Designing an antibody Fv against an Actinoplanes adenylate cyclase

The target is an adenylate cyclase from Actinoplanes, possibly just one domain of it. Its site combines helical residues and a neighbouring hydrophobic patch with exposed strand backbone and several acidic side chains.

Target: MQRIEVTEDGFTLTVVEEARYSVFGNEVYPRRTSVTEQPWDDIYRIRLTKVDWWPEEPPRICLEVDLTYGEYFEVTEDAEGFGEAVAEICRQVGVPVPDWTAVPDGGLEIL

Starting Fv: VH: QVQLQQSGAELMKPGASVKISCKATGYTSKISFFEWVKQRPGHGLEWIGEILSLNGRTHYNEKFKGKATFTADKSSNTAYMQLSSLTSEDSAVYYCARKEGGDDTGEYYWGQGTSVTVSS VL: DIKMTQSPSSMYASLGERVTITCKASQDISSWLNWFQQKPGKSPKTLIYRASNLADGVPSRFSGSGSGQDYSLTISSLEYEDMGIYYCLQNNKRPHTFGSGTKLEIK

The two are predicted to dock like this:
């Protein structure tokens, strides 16, 4: 599960990984919650990207967030607050919220 | 309101370089671009490119690659454009512009313009 | 690059007349079109952004319309102060591109 919140100074990404158990009931991975605060100063570029992992499923939309030192991460459209976050980023940049169906294969830069 | 103040007029010789500044004051978004525009009589308005002062990222119109170079100073919210290897074709008025990033997104605000004259 | 075809290149109109200026984009620009007015010796002034939104402080006689590739600026009743050059700009796709301008003169 992911949640994204956009502020005037950047955004906050919350990721919750649920605990995993073996078929015998033993905990293999503990529940983890991580909170990442990303100031705009650390962000180089944000694109909307379209991924088509499975032929029988519609393409998924992601925010690809490129950091100033070449690292990146993705926030999937399933994240809580995804639509609101995209809209707020576009508002702060001064661009329209794009048509999700028109996102090209190379991605659509919004920041 | 955003206000954009540009540096003053420049009289330059062919082959020289000139650097134009554009300082933003008032409310501005951290992630809005400074955009640069050339206006030459008989040639209308041309978009040169843009720079994000926050991290220095640029986009250039291909027509102006090698001619224009953008830099910015985040602390003073000032963008710069350097024009190199000046010729008479570079004689123009140069504007900076910036879109408002607040509740009225998309509205452009313009600097007063900087006249560059390249004499032979 | 997106080509902006602006019409007419110049026009004469009378006070109180309804004036329409058009811009056609070479591809869909999704209403990312701006209209500017420029008076002699002055920087451009924003009239309309995002095709139809009136900029702050601009008289209500100005309006913008259109979608897709076809856009218009209308002055409902021309006033003397409306004389100048009008430009459209698409900012949907880089490089951003301007129309060639329309010089509006009053008879």
């Amino acid at each position: 599960m992911q949640r994204i919140e956009v502020t005037e100074d950047g955004f906050t990404l919350t990721v919750v990984e649920e605990a995993r158990y073996s078929v015998f009931g033993n905990e293999v991975y503990p529940r983890r919650t991580s909170v990442t605060e990303q100031p705009w100063d650390d962000i180089y570029r944000i694109r909307l990207t379209k991924v088509d992992w499975w032929p029988e499923e519609p393409p998924r939309i992601c925010l690809e967030v490129d950091l100033t030192y070449g690292e990146y991460f993705e926030v999937t459209e399933d994240a809580e607050g995804f639509g609101e976050a995209v809209a707020e980023i576009c508002r702060q940049v001064g661009v329209p919220v794009p048509d999700w169906t028109a996102v090209p294969d190379g991605g659509l830069e919004i920041l | 309101q955003v206000q954009l103040q540009q540096s003053g007029a420049e009289l330059m010789k062919p082959g020289a370089s000139v650097k134009i500044s554009c300082k933003a004051t008032g409310y501005t978004s951290k992630i809005s671009f400074f955009e640069w525009v050339k206006q030459r009589p008989g040639h209308g308005l041309e978009w040169i490119g843009e720079i994000l002062s926050l991290n220095g990222r640029t986009h250039y119109n291909e027509k102006f690659k090698g001619k224009a170079t953008f830099t910015a100073d985040k602390s003073s919210n000032t963008a710069y454009m350097q024009l190199s290897s000046l010729t008479s074709e570079d004689s123009a008025v140069y504007y900076c512009a910036r879109k408002e990033g607040g509740d009225d997104t998309g509205e452009y605000y313009w600097g007063q313009g900087t006249s560059v004259t390249v004499s032979s | 690059d997106i080509k902006m075809t602006q019409s007419p290149s110049s026009m004469y109109a009378s006070l109180g007349e309804r004036v329409t200026i058009t811009c056609k984009a070479s591809q869909d620009i999704s209403s990312w079109l701006n209209w500017f007015q420029q008076k002699p010796g002055k920087s451009p002034k924003t009239l309309i952004y995002r095709a139809s939104n009136l900029a702050d402080g601009v008289p209500s006689r100005f309006s913008g319309s259109g979608s897709g590739q076809d856009y218009s600026l209308t002055i409902s009743s021309l006033e003397y102060e409306d004389m100048g050059i009008y430009y459209c700009l698409q900012n949907n796709k880089r490089p951003h591109t301007f129309g060639s301008g329309t010089k509006l003169e009053i008879k």

H: and L: mark the binder's heavy and light chains, and target residues carry no prefix. Numbering is sequential along each chain, not by an antibody scheme. Every structure and binding effect here is computed, not measured.

The first step is H:S32Y/H:L54A/L:R94P. H:S32 grazes Q92 and V93, H:L54 rests on W40 and D41, and L:R94 forms a salt bridge with E109. The predicted effect is strongly negative, and no reliable pose emerges. Alanine probably uncovers W40 and proline cannot pair with E109, though the costs cannot be separated.

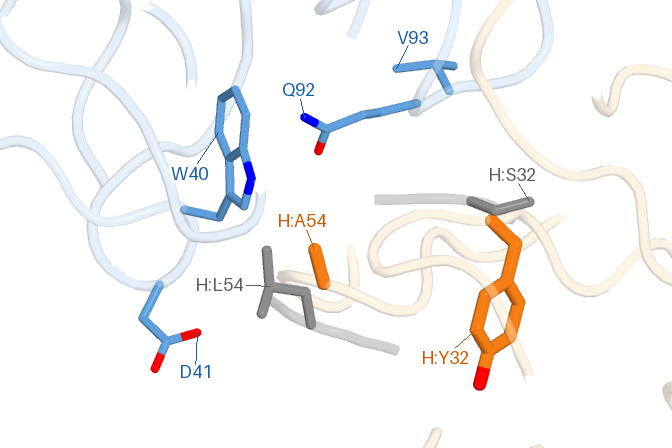
H:L54A and H:S32Y overlaid on the earlier pose near W40, D41, Q92 and V93, with old side chains gray, new ones orange and the target blue. Only one of the repeated predictions is pictured each time, with dashes for its possible hydrogen bonds; a bond that most other predictions lack is treated as absent in the text.

H:N55S/H:R57I changes the grip of CDR-H2. H:N55 hydrogen-bonds to the backbone of I43 and Y44. H:R57 bonds to the backbone of Y44 and L111, lies against Y44 and R45, and pairs with E109. This is expected to reduce affinity sharply, with no dependable pose. Weakening both polar anchors together may be too much.

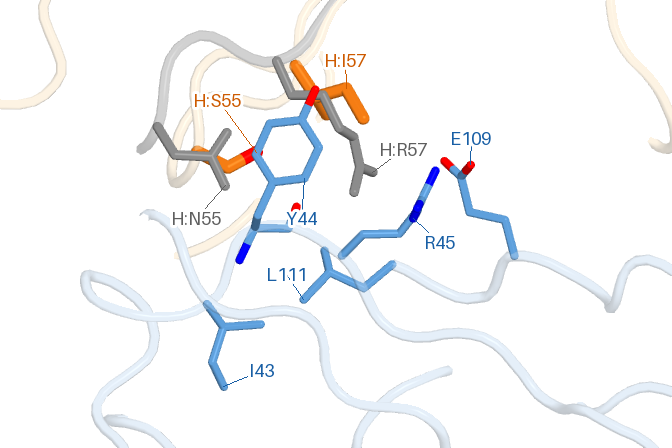
H:R57I and H:N55S overlaid near I43, Y44, R45 and E109.

In H:K30H/H:L54Y, both old residues touch W40, and the lysine also pairs with D9. The pair is computed to be highly unfavorable, and its placement is uncertain. Histidine is short and mostly neutral, a poor partner for D9, while tyrosine may crowd W40.

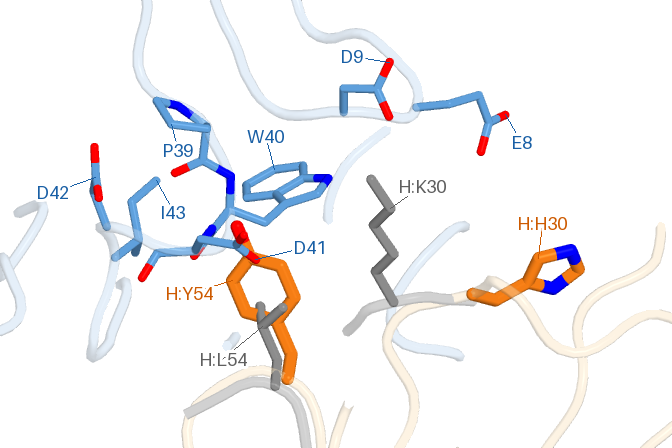
H:L54Y and H:K30H overlaid near D9, W40 and D41.

H:S29R/H:L54E replaces a serine bonded to the Q92 backbone and the leucine on W40 and D41. Affinity is expected to drop. No pose is trustworthy, but a glutamate beside D41 would plausibly be repelled.

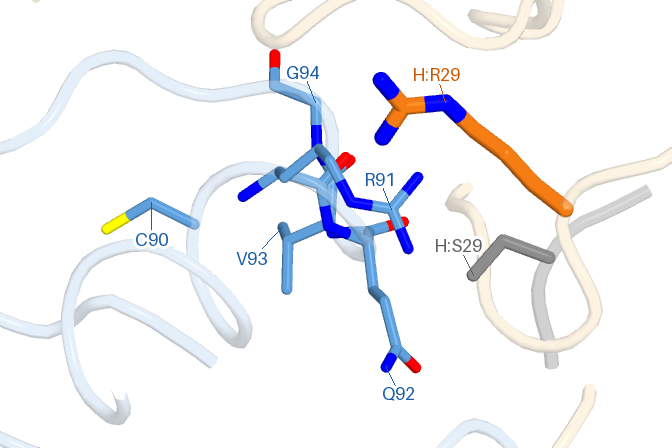
H:S29R overlaid near R91, Q92 and V93.

H:G101I/L:R94A swaps a glycine that brushes R91 and the light-chain partner of E109. The predicted effect is very negative, with the binding mode unresolved. The missing salt bridge or branched bulk in CDR-H3 could be responsible.

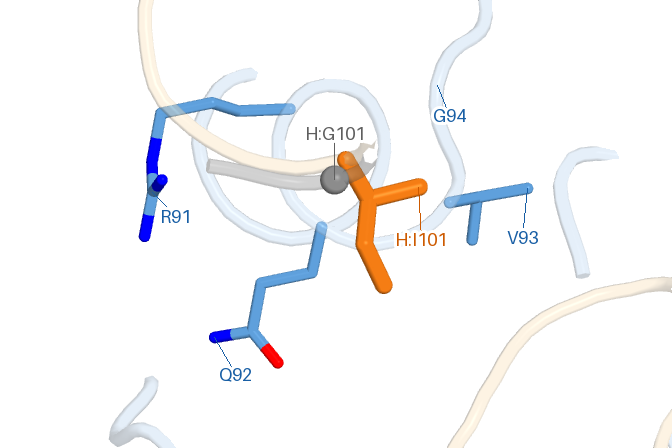
H:G101I overlaid near R91, Q92, V93 and G94.

H:R57K/H:G101D alters the arginine spanning Y44, E109 and L111, and that same glycine near R91. It is computed to be unfavorable. Without a firm pose the cause is unclear, although lysine keeps the charge without reproducing arginine's hydrogen-bond geometry.

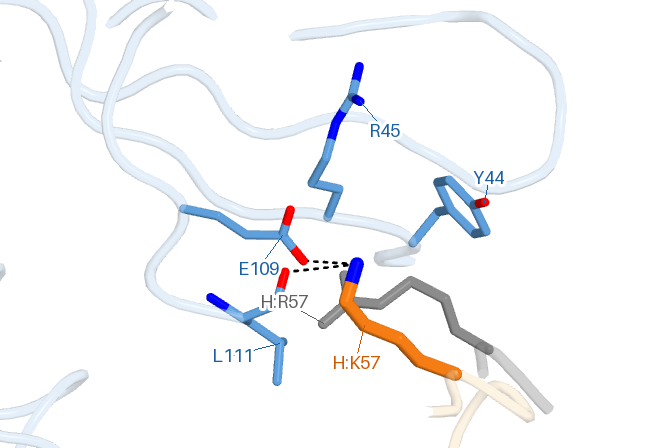
H:R57K with Y44, R45, E109 and L111.

Next is H:Y27Q/H:L54I/L:R94W. The tyrosine only skims E8, the leucine covers W40 and D41, and the arginine pairs with E109. A large reduction in affinity is expected, and no convincing complex forms. Isoleucine branches closer to the backbone and may fit differently, but the lost charge could matter as much.

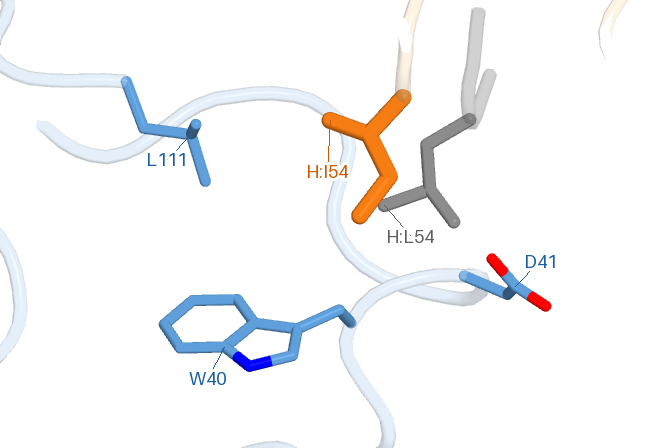
H:L54I with W40, D41 and L111.

H:I31L/H:T105S changes the isoleucine nestled among W40, Q92, V93 and L111, and a threonine against R91. This is expected to enhance affinity, and both swaps enter the running best. Leucine keeps the same neighbours, while serine touches G94. H:K99 and the H:G102 backbone now bond to the backbone of V93 and R91 respectively, and L:R50 reaches P96. CDR-H3 seems to settle more closely, offsetting losses that include the H:H59 bond to E109.

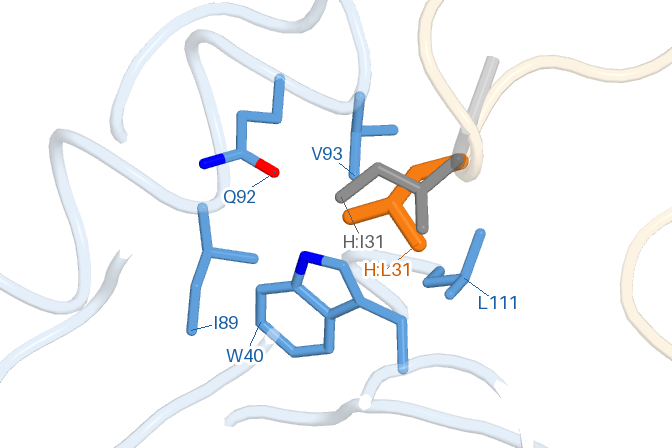
H:I31L among W40, I89, Q92, V93 and L111.

H:G101P/H:G106V replaces two glycines, one lightly touching R91 through G94 and the other just G94. The predicted effect is negative. Proline meets R91 and valine meets G94, but the new backbone bonds and the H:S105 contact disappear. Together the swaps may push the loop into a poorer position.

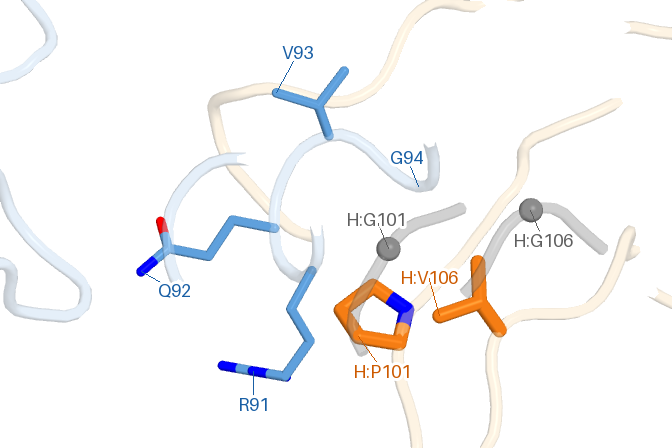
H:G101P and H:G106V beside R91, Q92, V93 and G94.

H:G101S/H:D104G/H:S105T takes the same lightly touching H:G101, an aspartate with no stable contact, and the serine on G94. It is expected to reduce affinity. Threonine returns to R91, the new serine merely grazes it, and glycine stays clear. The bonds to R91 and V93 and the L:R50 contact go, apparently undoing the earlier rearrangement.

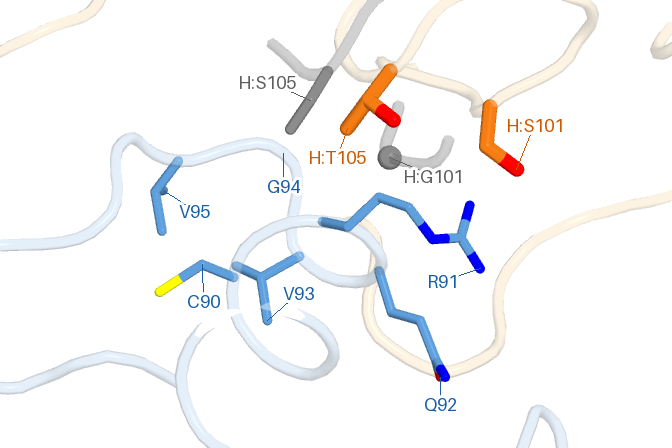
H:S105T and H:G101S beside R91, Q92, V93 and G94.

H:R57V/L:N92Y swaps the arginine engaging Y44, E109 and L111, and an asparagine with no lasting target contact. Predicted affinity is essentially unchanged, so the running best stands. Valine loses the target, while tyrosine lands on P96. The H:S29 bond to Q92 and H:N55 bond to I43 go, and H:F33 takes over from H:L31 at L111. New packing may offset the lost bonds, so H:R57 appears dispensable in this setting.

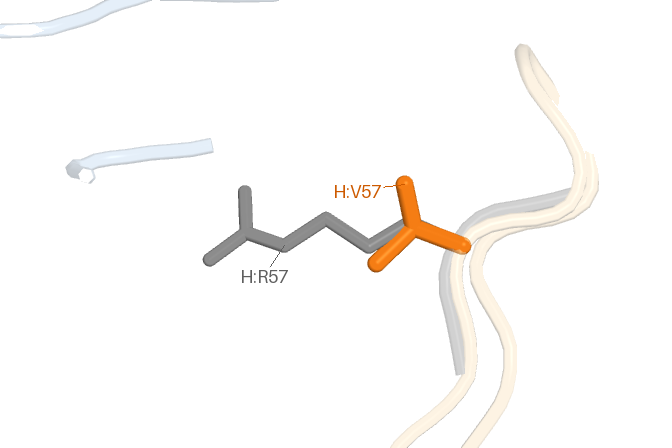
H:R57V, with the old binder overlaid on the new pose and no target residue near enough to draw.

H:K30T/H:L54F/H:G102F changes the partner of D9, the leucine on W40 and D41, and the glycine bonded to R91. It is computed to be strongly unfavorable and yields no credible pose. Losing a charge while adding two rings in close quarters is a plausible cause.

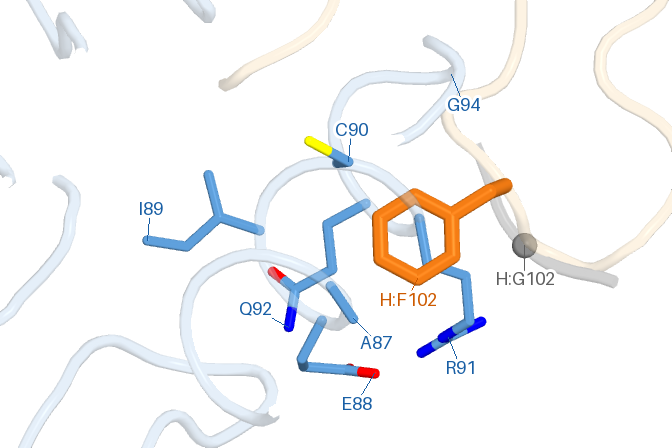
H:G102F overlaid near E88, R91 and Q92.

H:S32Q/H:L54R lengthens the serine at the edge of Q92 and V93 and the leucine over W40 and D41. Expected affinity falls steeply, and the pose is indeterminate. Arginine could in principle pair with D41, but compact hydrophobic cover may matter more here.

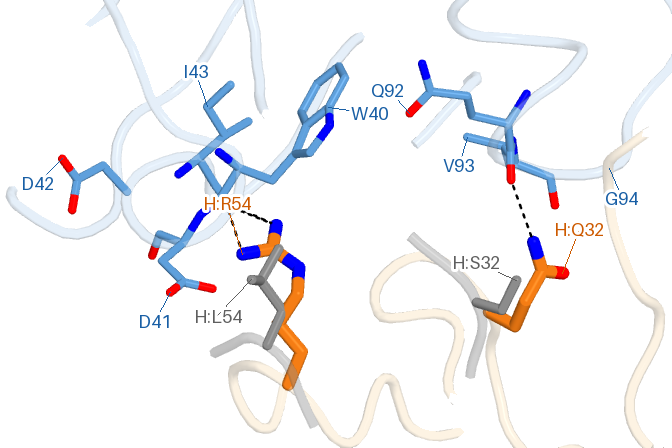
H:L54R and H:S32Q overlaid near W40, D41, Q92 and V93.

H:G101P/H:G102A/L:N92Y swaps the glycine skimming R91 through G94, the glycine bonded to R91, and the unengaged asparagine. The predicted effect is strongly positive, and all three join the running best. Proline now lies on Q92 and tyrosine on P96, while alanine makes no persistent contact. H:K30 regains W40 and H:N55 leans on Y44, though H:R57 sits near the like-charged R45. Backbone bonds to R91, Q92 and V93 are lost, so packing and a stiffer loop probably outweigh them. Proline and tyrosine each appeared earlier without a net gain, suggesting that context matters.

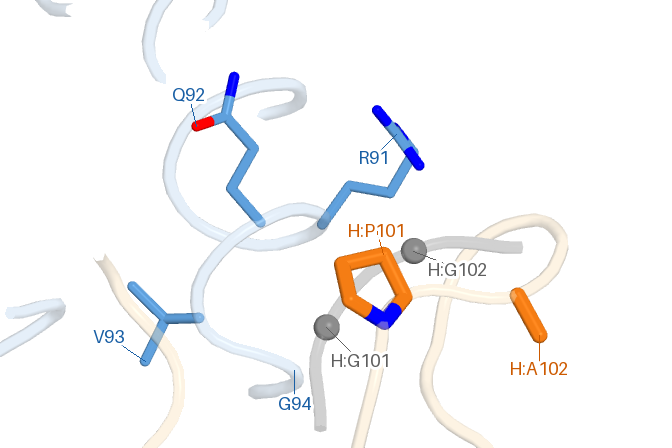
H:G101P and H:G102A beside R91, Q92, V93 and G94.

In H:L31K/H:L52S/H:H59L, the first leucine fills the W40, V93 and L111 patch, the second brushes L111, and the histidine bonds to E109 again. The set is computed to be very unfavorable, with no settled pose. It would likely bury a charge among hydrophobic residues and leave E109 short of a partner.

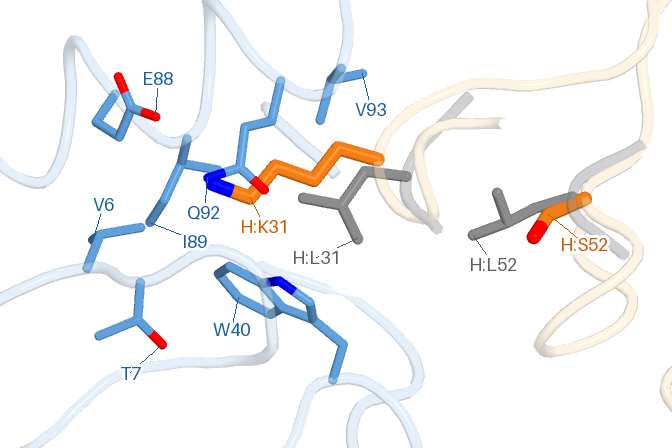
H:L31K and H:L52S overlaid near W40, I89, Q92 and V93.

H:L31I/L:Y92N restores two starting residues, replacing the leucine in that patch and the tyrosine on P96. This is expected to reduce affinity greatly. Isoleucine keeps the same neighbours, but asparagine lets go of P96 and the pose shifts. H:Y27 loses its bond to E8, H:K30 its bridge to D41, and H:N55 its packing on Y44. Either or both of the replaced residues probably help set the Fv's orientation.

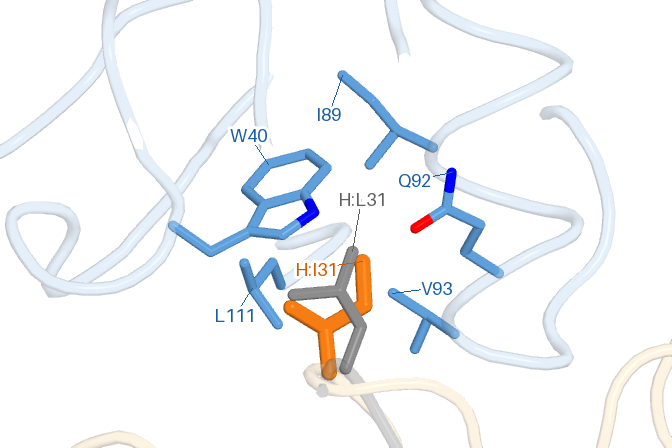
H:L31I among W40, I89, Q92, V93 and L111.

H:D103N/L:W32L changes an aspartate just reaching R91 and the tryptophan lying across G94, V95 and P96. The predicted effect is severely negative, with no reliable placement. Leucine probably cannot cover this stretch as the broad indole does, though the lost charge may contribute.

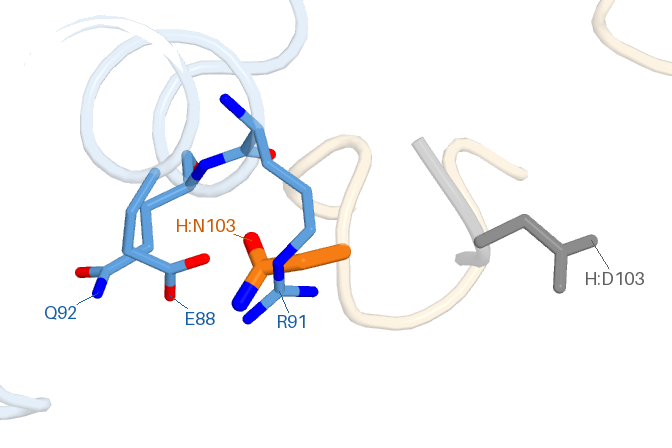
H:D103N overlaid near E88, R91 and Q92.

H:L31F/H:P101E replaces the leucine between W40 and V93 and the proline on Q92. It is computed to be highly unfavorable, and the pose is in doubt. Phenylalanine may overfill the patch, and glutamate gives up proline's rigidity.

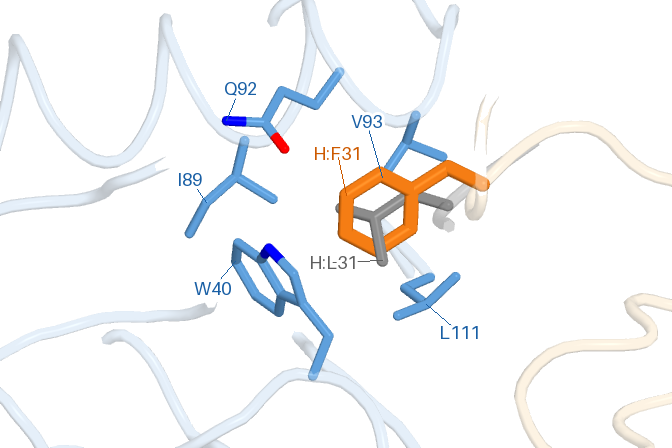
H:L31F among W40, I89, Q92, V93 and L111.

The overall best carries H:I31L/H:G101P/H:G102A/H:T105S/L:N92Y. It has a confidently modelled interface and is expected to bind far better than the start.

Final Fv: VH: QVQLQQSGAELMKPGASVKISCKATGYTSKLSFFEWVKQRPGHGLEWIGEILSLNGRTHYNEKFKGKATFTADKSSNTAYMQLSSLTSEDSAVYYCARKEPADDSGEYYWGQGTSVTVSS VL: DIKMTQSPSSMYASLGERVTITCKASQDISSWLNWFQQKPGKSPKTLIYRASNLADGVPSRFSGSGSGQDYSLTISSLEYEDMGIYYCLQNYKRPHTFGSGTKLEIK

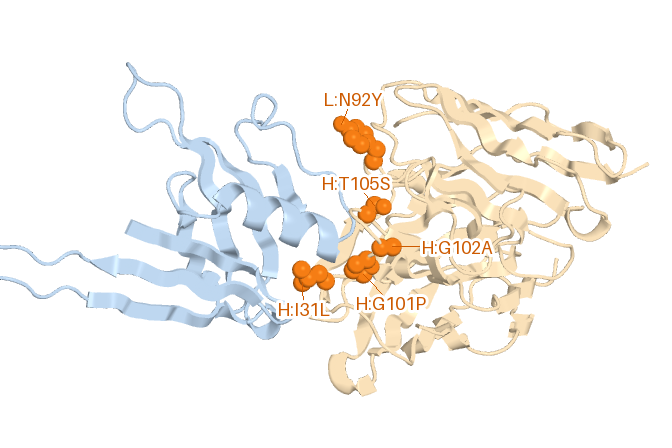
The whole final complex, with the target pale blue, the binder pale orange and changed side chains as orange spheres.

The predictions favor medium-sized aliphatic side chains around W40, with leucine at H:31 reaching V93 and L111, and leucine at H:54. They favor aromatic cover along G94 to P96 from L:W32 and L:Y92, and a compact CDR-H3 with H:P101 on Q92, alongside H:A102 and H:S105, and H:K99 at G94. Around this core, H:K30 and H:K74 answer the charges of D9 and D41, H:Y27 bonds to E8, and H:N55 bonds to the backbone of I43 and Y44. E109 takes basic or hydrogen-bonding partners at L:R94, H:H59 and H:R57, though the last can be traded away.

The predictions argue against charge or extra bulk at H:31, any tested replacement of H:L54 or L:R94, shrinking L:W32, and acids at H:101. Since every step combines swaps, these preferences are inferred from combinations and none is established for a single residue.